# Editing a minibinder against a PIN family toxin

The target is a putative PIN family toxin component of a toxin-antitoxin system from Chloroflexota.

Target sequence: MLLVVLDTNVLVSGLLTQKSWPAKILDLIMGDHIQVAYDDRILGEYEEVVSRPELHIPPPRMLAVIDHIELAGKFVECEPLPTEGYVDPDDIMFAEVFITSNADALITGNLRHYKPLLKQDALVLSPAQFMERFFPKQA

Starting binder sequence: MKLTEKERAEAILEYILERIEDFLEDGEEDAREAARIYARGALKRPGVKELVKEFLKKNPGVKDVSELGEEELDKIAEAFLEEVRRRRAR

A model of the two together, with the target as the first chain:
């Protein structure tokens, strides 16, 4: 079973759309073909962002996905990474969990935000790139 | 908000059925593929597994399901699809 770190922007896009690559990634997570690595900071961000009223995500939909990630995911405790090179400091926690968990990929809509990982040849992928690489029959 | 185990299982099942219904609008093959994706995950969650057993008991083609394993994935997927069809017919 693949282990991934899921950037919040991919989770939100998957909850808001029906037939996007992010939505298909959520299908694979909910079907236990993909396991999500997380820590308390990431889970807290998921809960805060998906609950924003302007997104209009139905509460049962967001609750089903977040509850599944918490119960079926891989909880880790991280050591801090150097902060140099990260465009948004809020992204560092995804990189920290990625390294600590030994995840197979970090999935994000903002590849540029993870240049320090990309320079280390870490597998940082867009939703489309992830699906093409790991689930090409469903791409 | 904290859900009971039963409420969590029901929410996950409703999510699954809604996703399968979304794919059914594109065709039966797409919906069956979606149902297969979810069937494996359903077996791992005790509350969802119990609800799936209830669906299978209502399905005339599946009578002896004392255990649900990976050999039953196609049967589980078909049971999900049949439940979506029943809901749309109402």
């Amino acid at each position: 079973m693949l282990l991934v770190v899921l950037d919040t922007n991919v989770l939100v896009s998957g909850l808001l759309t029906q037939k996007s690559w992010p939505a298909k990634i959520l299908d694979l997570i909910m079907g236990d073909h993909i396991q999500v690595a997380y820590d308390d900071r990431i889970l807290g961000e998921y809960e805060e962002v998906v609950s924003r009223p302007e997104l209009h995500i139905p509460p049962p939909r967001m609750l089903a996905v977040i509850d599944h990630i918490e119960l079926a995911g891989k909880f880790v405790e991280c050591e801090p990474l150097p902060t140099e090179g990260y465009v948004d400091p809020d992204d560092i926690m995804f990189a920290e969990v990625f390294i600590t968990s030994n995840a197979d990929a970090l999935i994000t809509g903002n590849l540029r935000h993870y240049k320090p990982l990309l320079k280390q040849d870490a597998l940082v992928l867009s939703p489309a790139q992830f699906m093409e690489r790991f689930f090409p029959k469903q791409a | 908000m904290k859900l009971t185990e039963k409420e969590r299982a029901e929410a996950i099942l409703e999510y699954i059925l809604e996703r399968i219904e979304d794919f059914l609008e594109d065709g039966e093959e797409d919906a069956r593929e979606a149902a297969r994706i979810y069937a494996r995950g359903a077996l791992k969650r005790p509350g969802v597994k119990e609800l799936v057993k209830e669906f299978l008991k209502k399905n005339p083609g599946v009578k002896d399901v004392s255990e649900l394993g990976e050999e039953e994935l196609d049967k589980i997927a078909e049971a999900f699809l049949e439940e979506v069809r029943r809901r749309r017919a109402r």

All structures and effects on binding are computed predictions, untested by experiment.

## Mutant 1

Does glutamine in place of the binder's Arg19 make a stronger binder?

Prediction: No, a far weaker one is expected. Arg19 forms a salt bridge with target Asp27 and hydrogen-bonds to the backbone of target Gln18. Shorter, neutral glutamine cannot form that bridge, which may explain why the binder finds no reliable placement. The starting design remains the reference, meaning the best design so far.

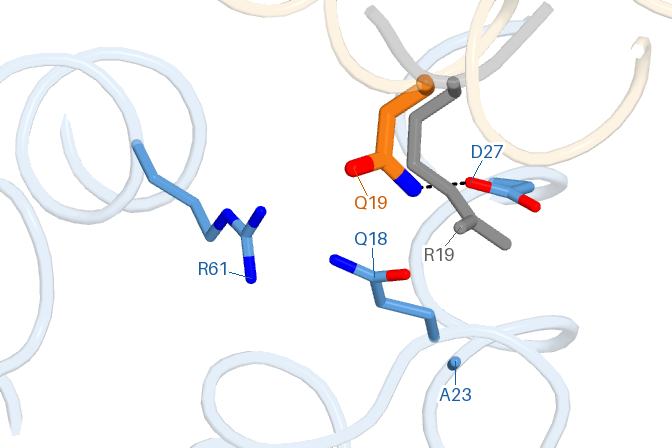
Glutamine (orange) in place of Arg19 (gray), with target Gln18, Asp27 and Arg61 (blue). Only one of the repeated predictions is pictured each time, with dashes for its possible hydrogen bonds; the text goes by what most predictions agree on, which may be fewer bonds.

## Mutant 2

With glutamine in place of Ile37, is the binder stronger than the reference?

Prediction: No, it is modeled as weaker. Ile37, on the second helix, rests against target Leu28, and its backbone hydrogen-bonds to target His33. The mutant's placement is uncertain, perhaps because a polar amide suits this spot poorly.

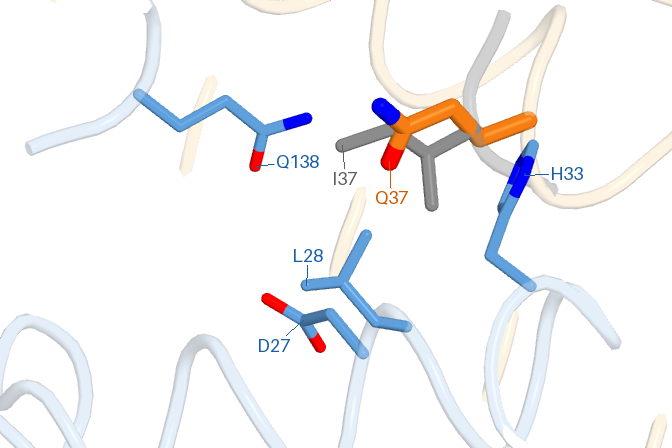
Glutamine in place of Ile37, with target Leu28 and His33.

## Mutant 3

Is it true that leucine in place of Ala11 makes a poorer binder?

Prediction: No, stronger binding is expected. On the first helix, alanine touches only target Ala64, whereas leucine also reaches Pro60 and Leu63. This broader nonpolar contact apparently outweighs losing binder Ile12's contact with target Met30 and binder Gly41's backbone hydrogen bond to target Gly31. This mutant becomes the reference.

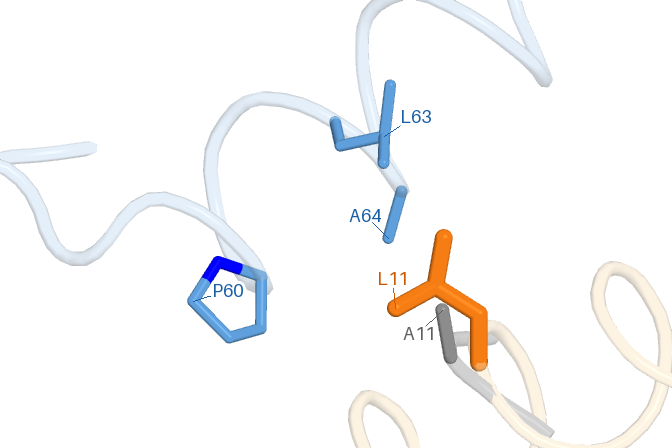
Leucine in place of Ala11, with target Pro60, Leu63 and Ala64.

## Mutant 4

Are tyrosine in place of Leu11 and arginine in place of Tyr38 likely to strengthen binding?

Prediction: No, they probably weaken it greatly. Leu11 covers the target's nonpolar patch, while Tyr38 hydrogen-bonds to target Asp27 and lies against Met30 and Gly31. No dependable complex emerges, and either edit could be responsible.

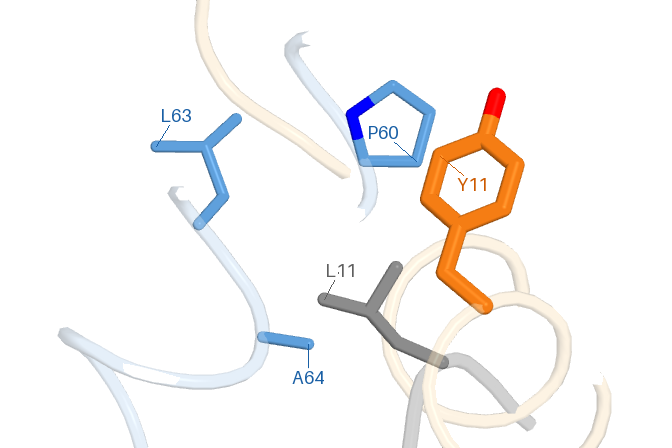
Tyrosine in place of Leu11, with target Pro60, Leu63 and Ala64.

## Mutant 5

Would glutamate in place of Asp26, with aspartate in place of Glu72, be a gain or a loss for binding?

Prediction: A computed gain, and both edits enter the reference. Either acid at 26 forms a salt bridge with target Lys19, neither acid at loop position 72 touches the target consistently, and binder Met1 loses contact with target Leu63. These contacts do not explain the improvement.

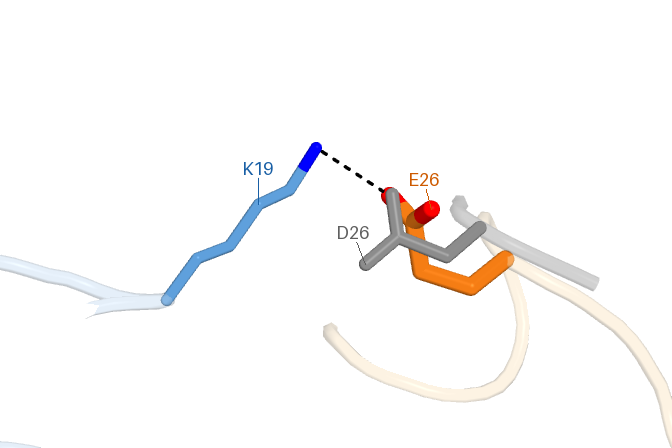
Glutamate in place of Asp26, with target Lys19.

## Mutant 6

Does threonine in place of Arg45 make a stronger binder?

Prediction: No, a weaker one is expected. Arg45 reaches from a loop to hydrogen-bond with target His68. Threonine, probably too short for this, only grazes it, and binder Leu11 also loses contact with target Ala64.

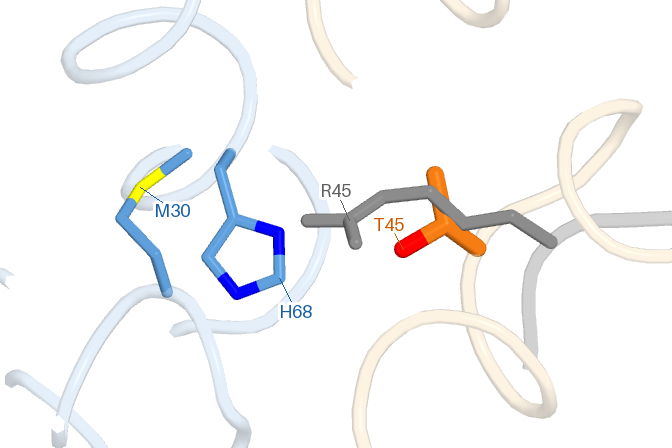
Threonine in place of Arg45, with target Met30 and His68.

## Mutant 7

With phenylalanine in place of Tyr15 and alanine in place of Arg19, is the binder stronger than the reference?

Prediction: No, it is modeled as far weaker, with no reliable placement. Tyr15 lies against target Met30, Arg61, Ala64 and Val65. Phenylalanine retains the ring, but alanine cannot replace Arg19's bonds to target Gln18 and Asp27. Mutant 1 suggests that losing arginine could suffice, though the edits are not separated here.

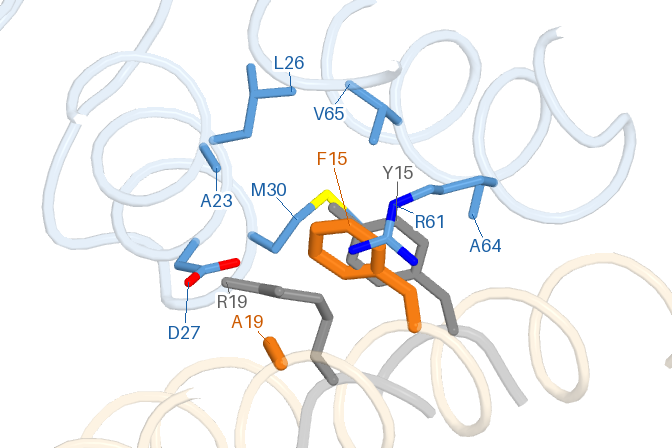
Phenylalanine and alanine in place of Tyr15 and Arg19, with target Asp27, Met30 and Arg61.

## Mutant 8

Is it true that asparagine in place of Tyr38 makes a poorer binder?

Prediction: Yes, much poorer in the model. Tyrosine hydrogen-bonds to target Asp27 and covers Met30 and Gly31, while the smaller asparagine merely brushes all three. New contacts elsewhere, including a hydrogen bond from binder Tyr15 to target Asp27, apparently cannot compensate.

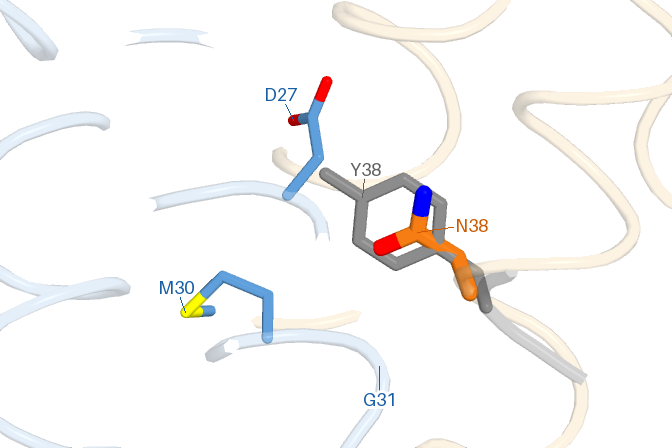
Asparagine in place of Tyr38, with target Asp27, Met30 and Gly31.

## Mutant 9

Are phenylalanine in place of Tyr15 and leucine in place of Gly41 likely to strengthen binding?

Prediction: No, a large weakening is expected. The binder shifts, and residue 15 trades target Met30 and Val65 for Pro60. Where glycine skimmed target Gly31 and Asp32, leucine meets His68, and binder Ile37 loses its hydrogen bond to target His33. Bulk at 41 may force the shift, but neither edit is isolated.

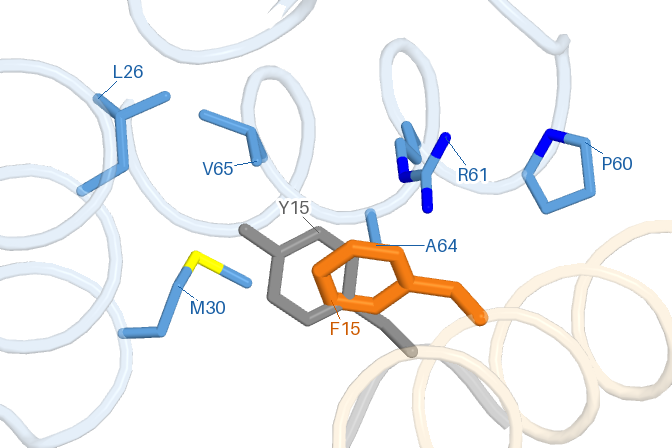
Phenylalanine in place of Tyr15, with target Met30, Pro60, Arg61 and Ala64.

## Mutant 10

Would arginine in place of Leu11 be a gain or a loss for binding?

Prediction: A large computed loss. Arginine keeps leucine's three partners and adds a salt bridge to target Asp67, but binder Arg8 loses its own bridge to that residue. The new charge seems to displace an existing pairing while sitting on a nonpolar patch.

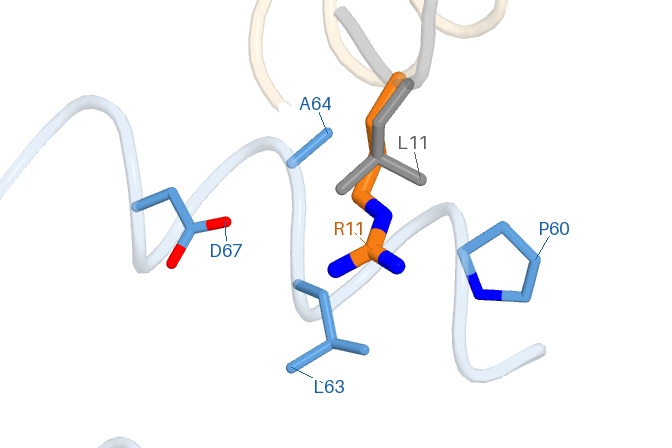
Arginine in place of Leu11, with target Pro60, Leu63, Ala64 and Asp67.

## Mutant 11

Does lysine in place of Ile37 make a stronger binder?

Prediction: No, a far weaker one is expected, with no trustworthy placement. Ile37's only steady contact in this reference is its backbone hydrogen bond to target His33, which lysine could also make, so the contacts leave the loss unexplained.

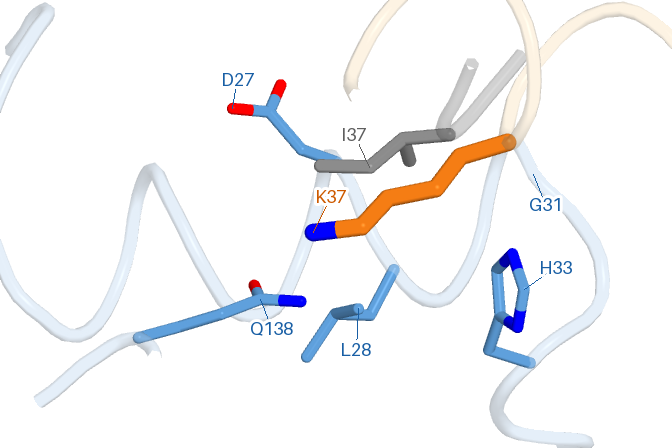
Lysine in place of Ile37, with target Leu28, Gly31 and His33.

## Mutant 12

With phenylalanine in place of Tyr15 and arginine in place of Ile37, is the binder stronger than the reference?

Prediction: No, it is modeled as far weaker. Phenylalanine keeps tyrosine's partners, while arginine leans on target His33 without the backbone hydrogen bond. Mutants 2 and 11 cast suspicion on position 37, although a cost from losing tyrosine's hydroxyl cannot be excluded.

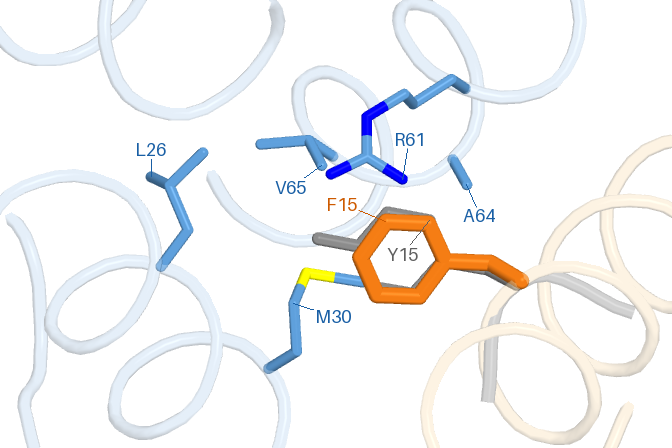
Phenylalanine in place of Tyr15, with target Met30, Arg61, Ala64 and Val65.

## Mutant 13

Is it true that alanine in place of Leu11 makes a poorer binder?

Prediction: Yes, weaker binding is expected. Alanine keeps target Ala64 but no longer reaches Pro60 or Leu63. This reverses mutant 3 and supports the value of covering the whole patch.

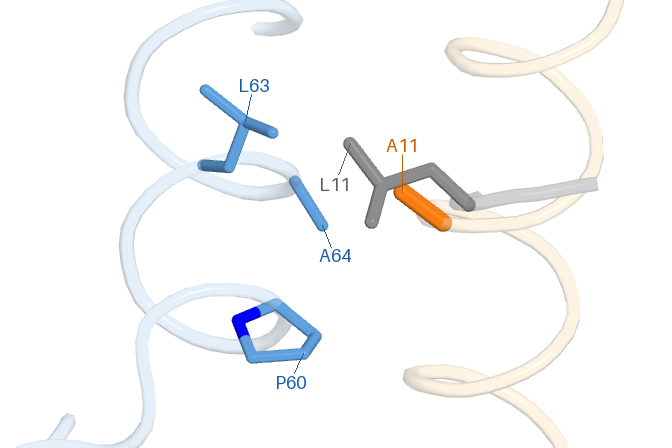
Alanine in place of Leu11, with target Pro60, Leu63 and Ala64.

## Mutant 14

Is valine in place of Leu11 likely to strengthen binding?

Prediction: No, it probably weakens it. Both residues touch target Pro60, Leu63 and Ala64, so the partners alone do not explain the difference. Shorter, beta-branched valine may fit less snugly or suit the helix less well.

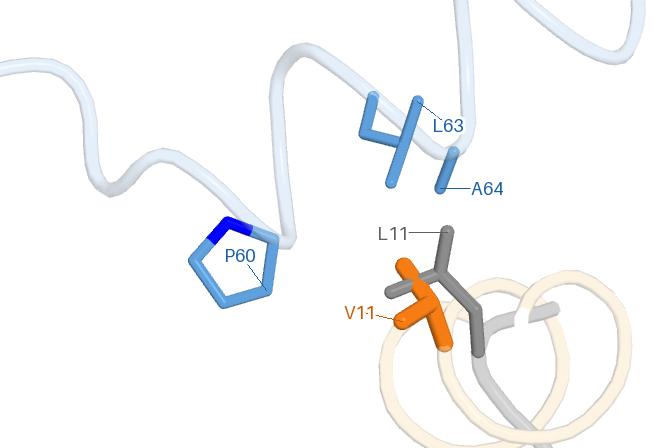
Valine in place of Leu11, with target Pro60, Leu63 and Ala64.

## Mutant 15

Would threonine in place of Gly41 be a gain or a loss for binding?

Prediction: A large computed loss. Glycine only skims target Gly31 and Asp32, whereas threonine hydrogen-bonds to the backbone of target Met30, and new salt bridges form nearby. However, binder Leu11 loses target Ala64, and binder Ile37 loses its bond to target His33. A side chain here may disturb the close fit of the helices.

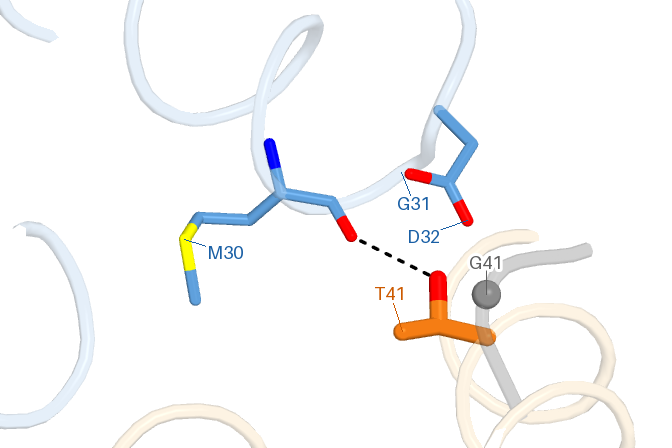
Threonine in place of Gly41, with target Met30, Gly31 and Asp32.

## Mutant 16

Does leucine in place of Ile12 make a stronger binder?

Prediction: Yes, a stronger one is expected, and it becomes the reference. Isoleucine rests on target Ala64, while leucine only brushes target Met30 and His68. The contacts do not account for the gain, though leucine's greater preference for helices might contribute.

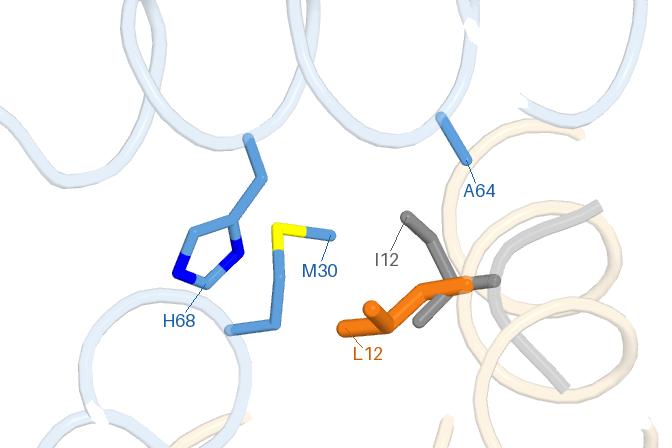
Leucine in place of Ile12, with target Met30, Ala64 and His68.

## Mutant 17

With aspartate in place of Glu26, is the binder stronger than the reference?

Prediction: No, modeled binding is about equivalent, so Glu26 stays. Aspartate packs less against target Lys19 but keeps the salt bridge, and binder Glu18 gains one with target Arg61. This suggests that the longer acid alone does not explain mutant 5.

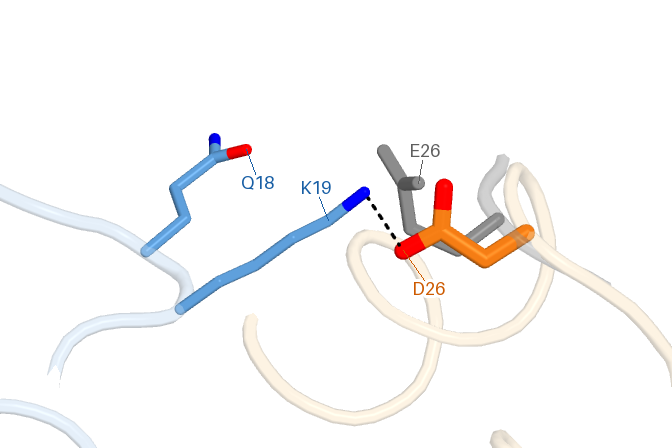
Aspartate in place of Glu26, with target Gln18 and Lys19.

## What this target wants from a binder

The best design is mutant 16, which carries Leu11, Leu12, Glu26 and Asp72 and is predicted to bind far better than the starting design.

Final sequence: MKLTEKERAELLLEYILERIEDFLEEGEEDAREAARIYARGALKRPGVKELVKEFLKKNPGVKDVSELGEEDLDKIAEAFLEEVRRRRAR

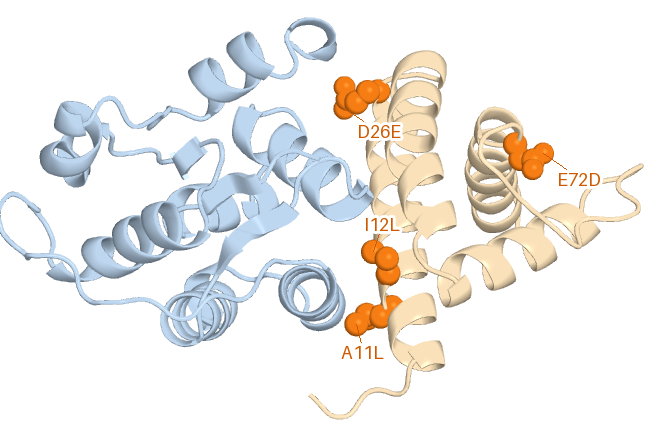
The final complex, with the target pale blue, the binder pale orange and side chains that differ from the start as orange spheres.

On the binder's first helix, the predictions favor leucine at 11 against target Pro60, Leu63 and Ala64, and arginine at 19 to engage target Asp27 and Gln18. Between them, Tyr15 lays its ring across target Met30, Arg61, Ala64 and Val65, though its hydroxyl is never tested alone. Salt bridges flank these contacts, from Arg8 to target Asp67 and from either acid at 26 to target Lys19. Leucine is preferred to isoleucine at 12.

On the second helix and the following loop, they favor nonpolar isoleucine at 37 beside target His33, tyrosine at 38 to reach target Asp27 and Met30, tiny glycine at 41, and long arginine at 45.

They disfavor smaller or positively charged residues at 11, shorter side chains at 19, 38 or 45, polar or positive residues at 37, and bulk at 41. In these models, a new hydrogen bond or salt bridge is a poor trade when it unsettles the contacts that carry the interface.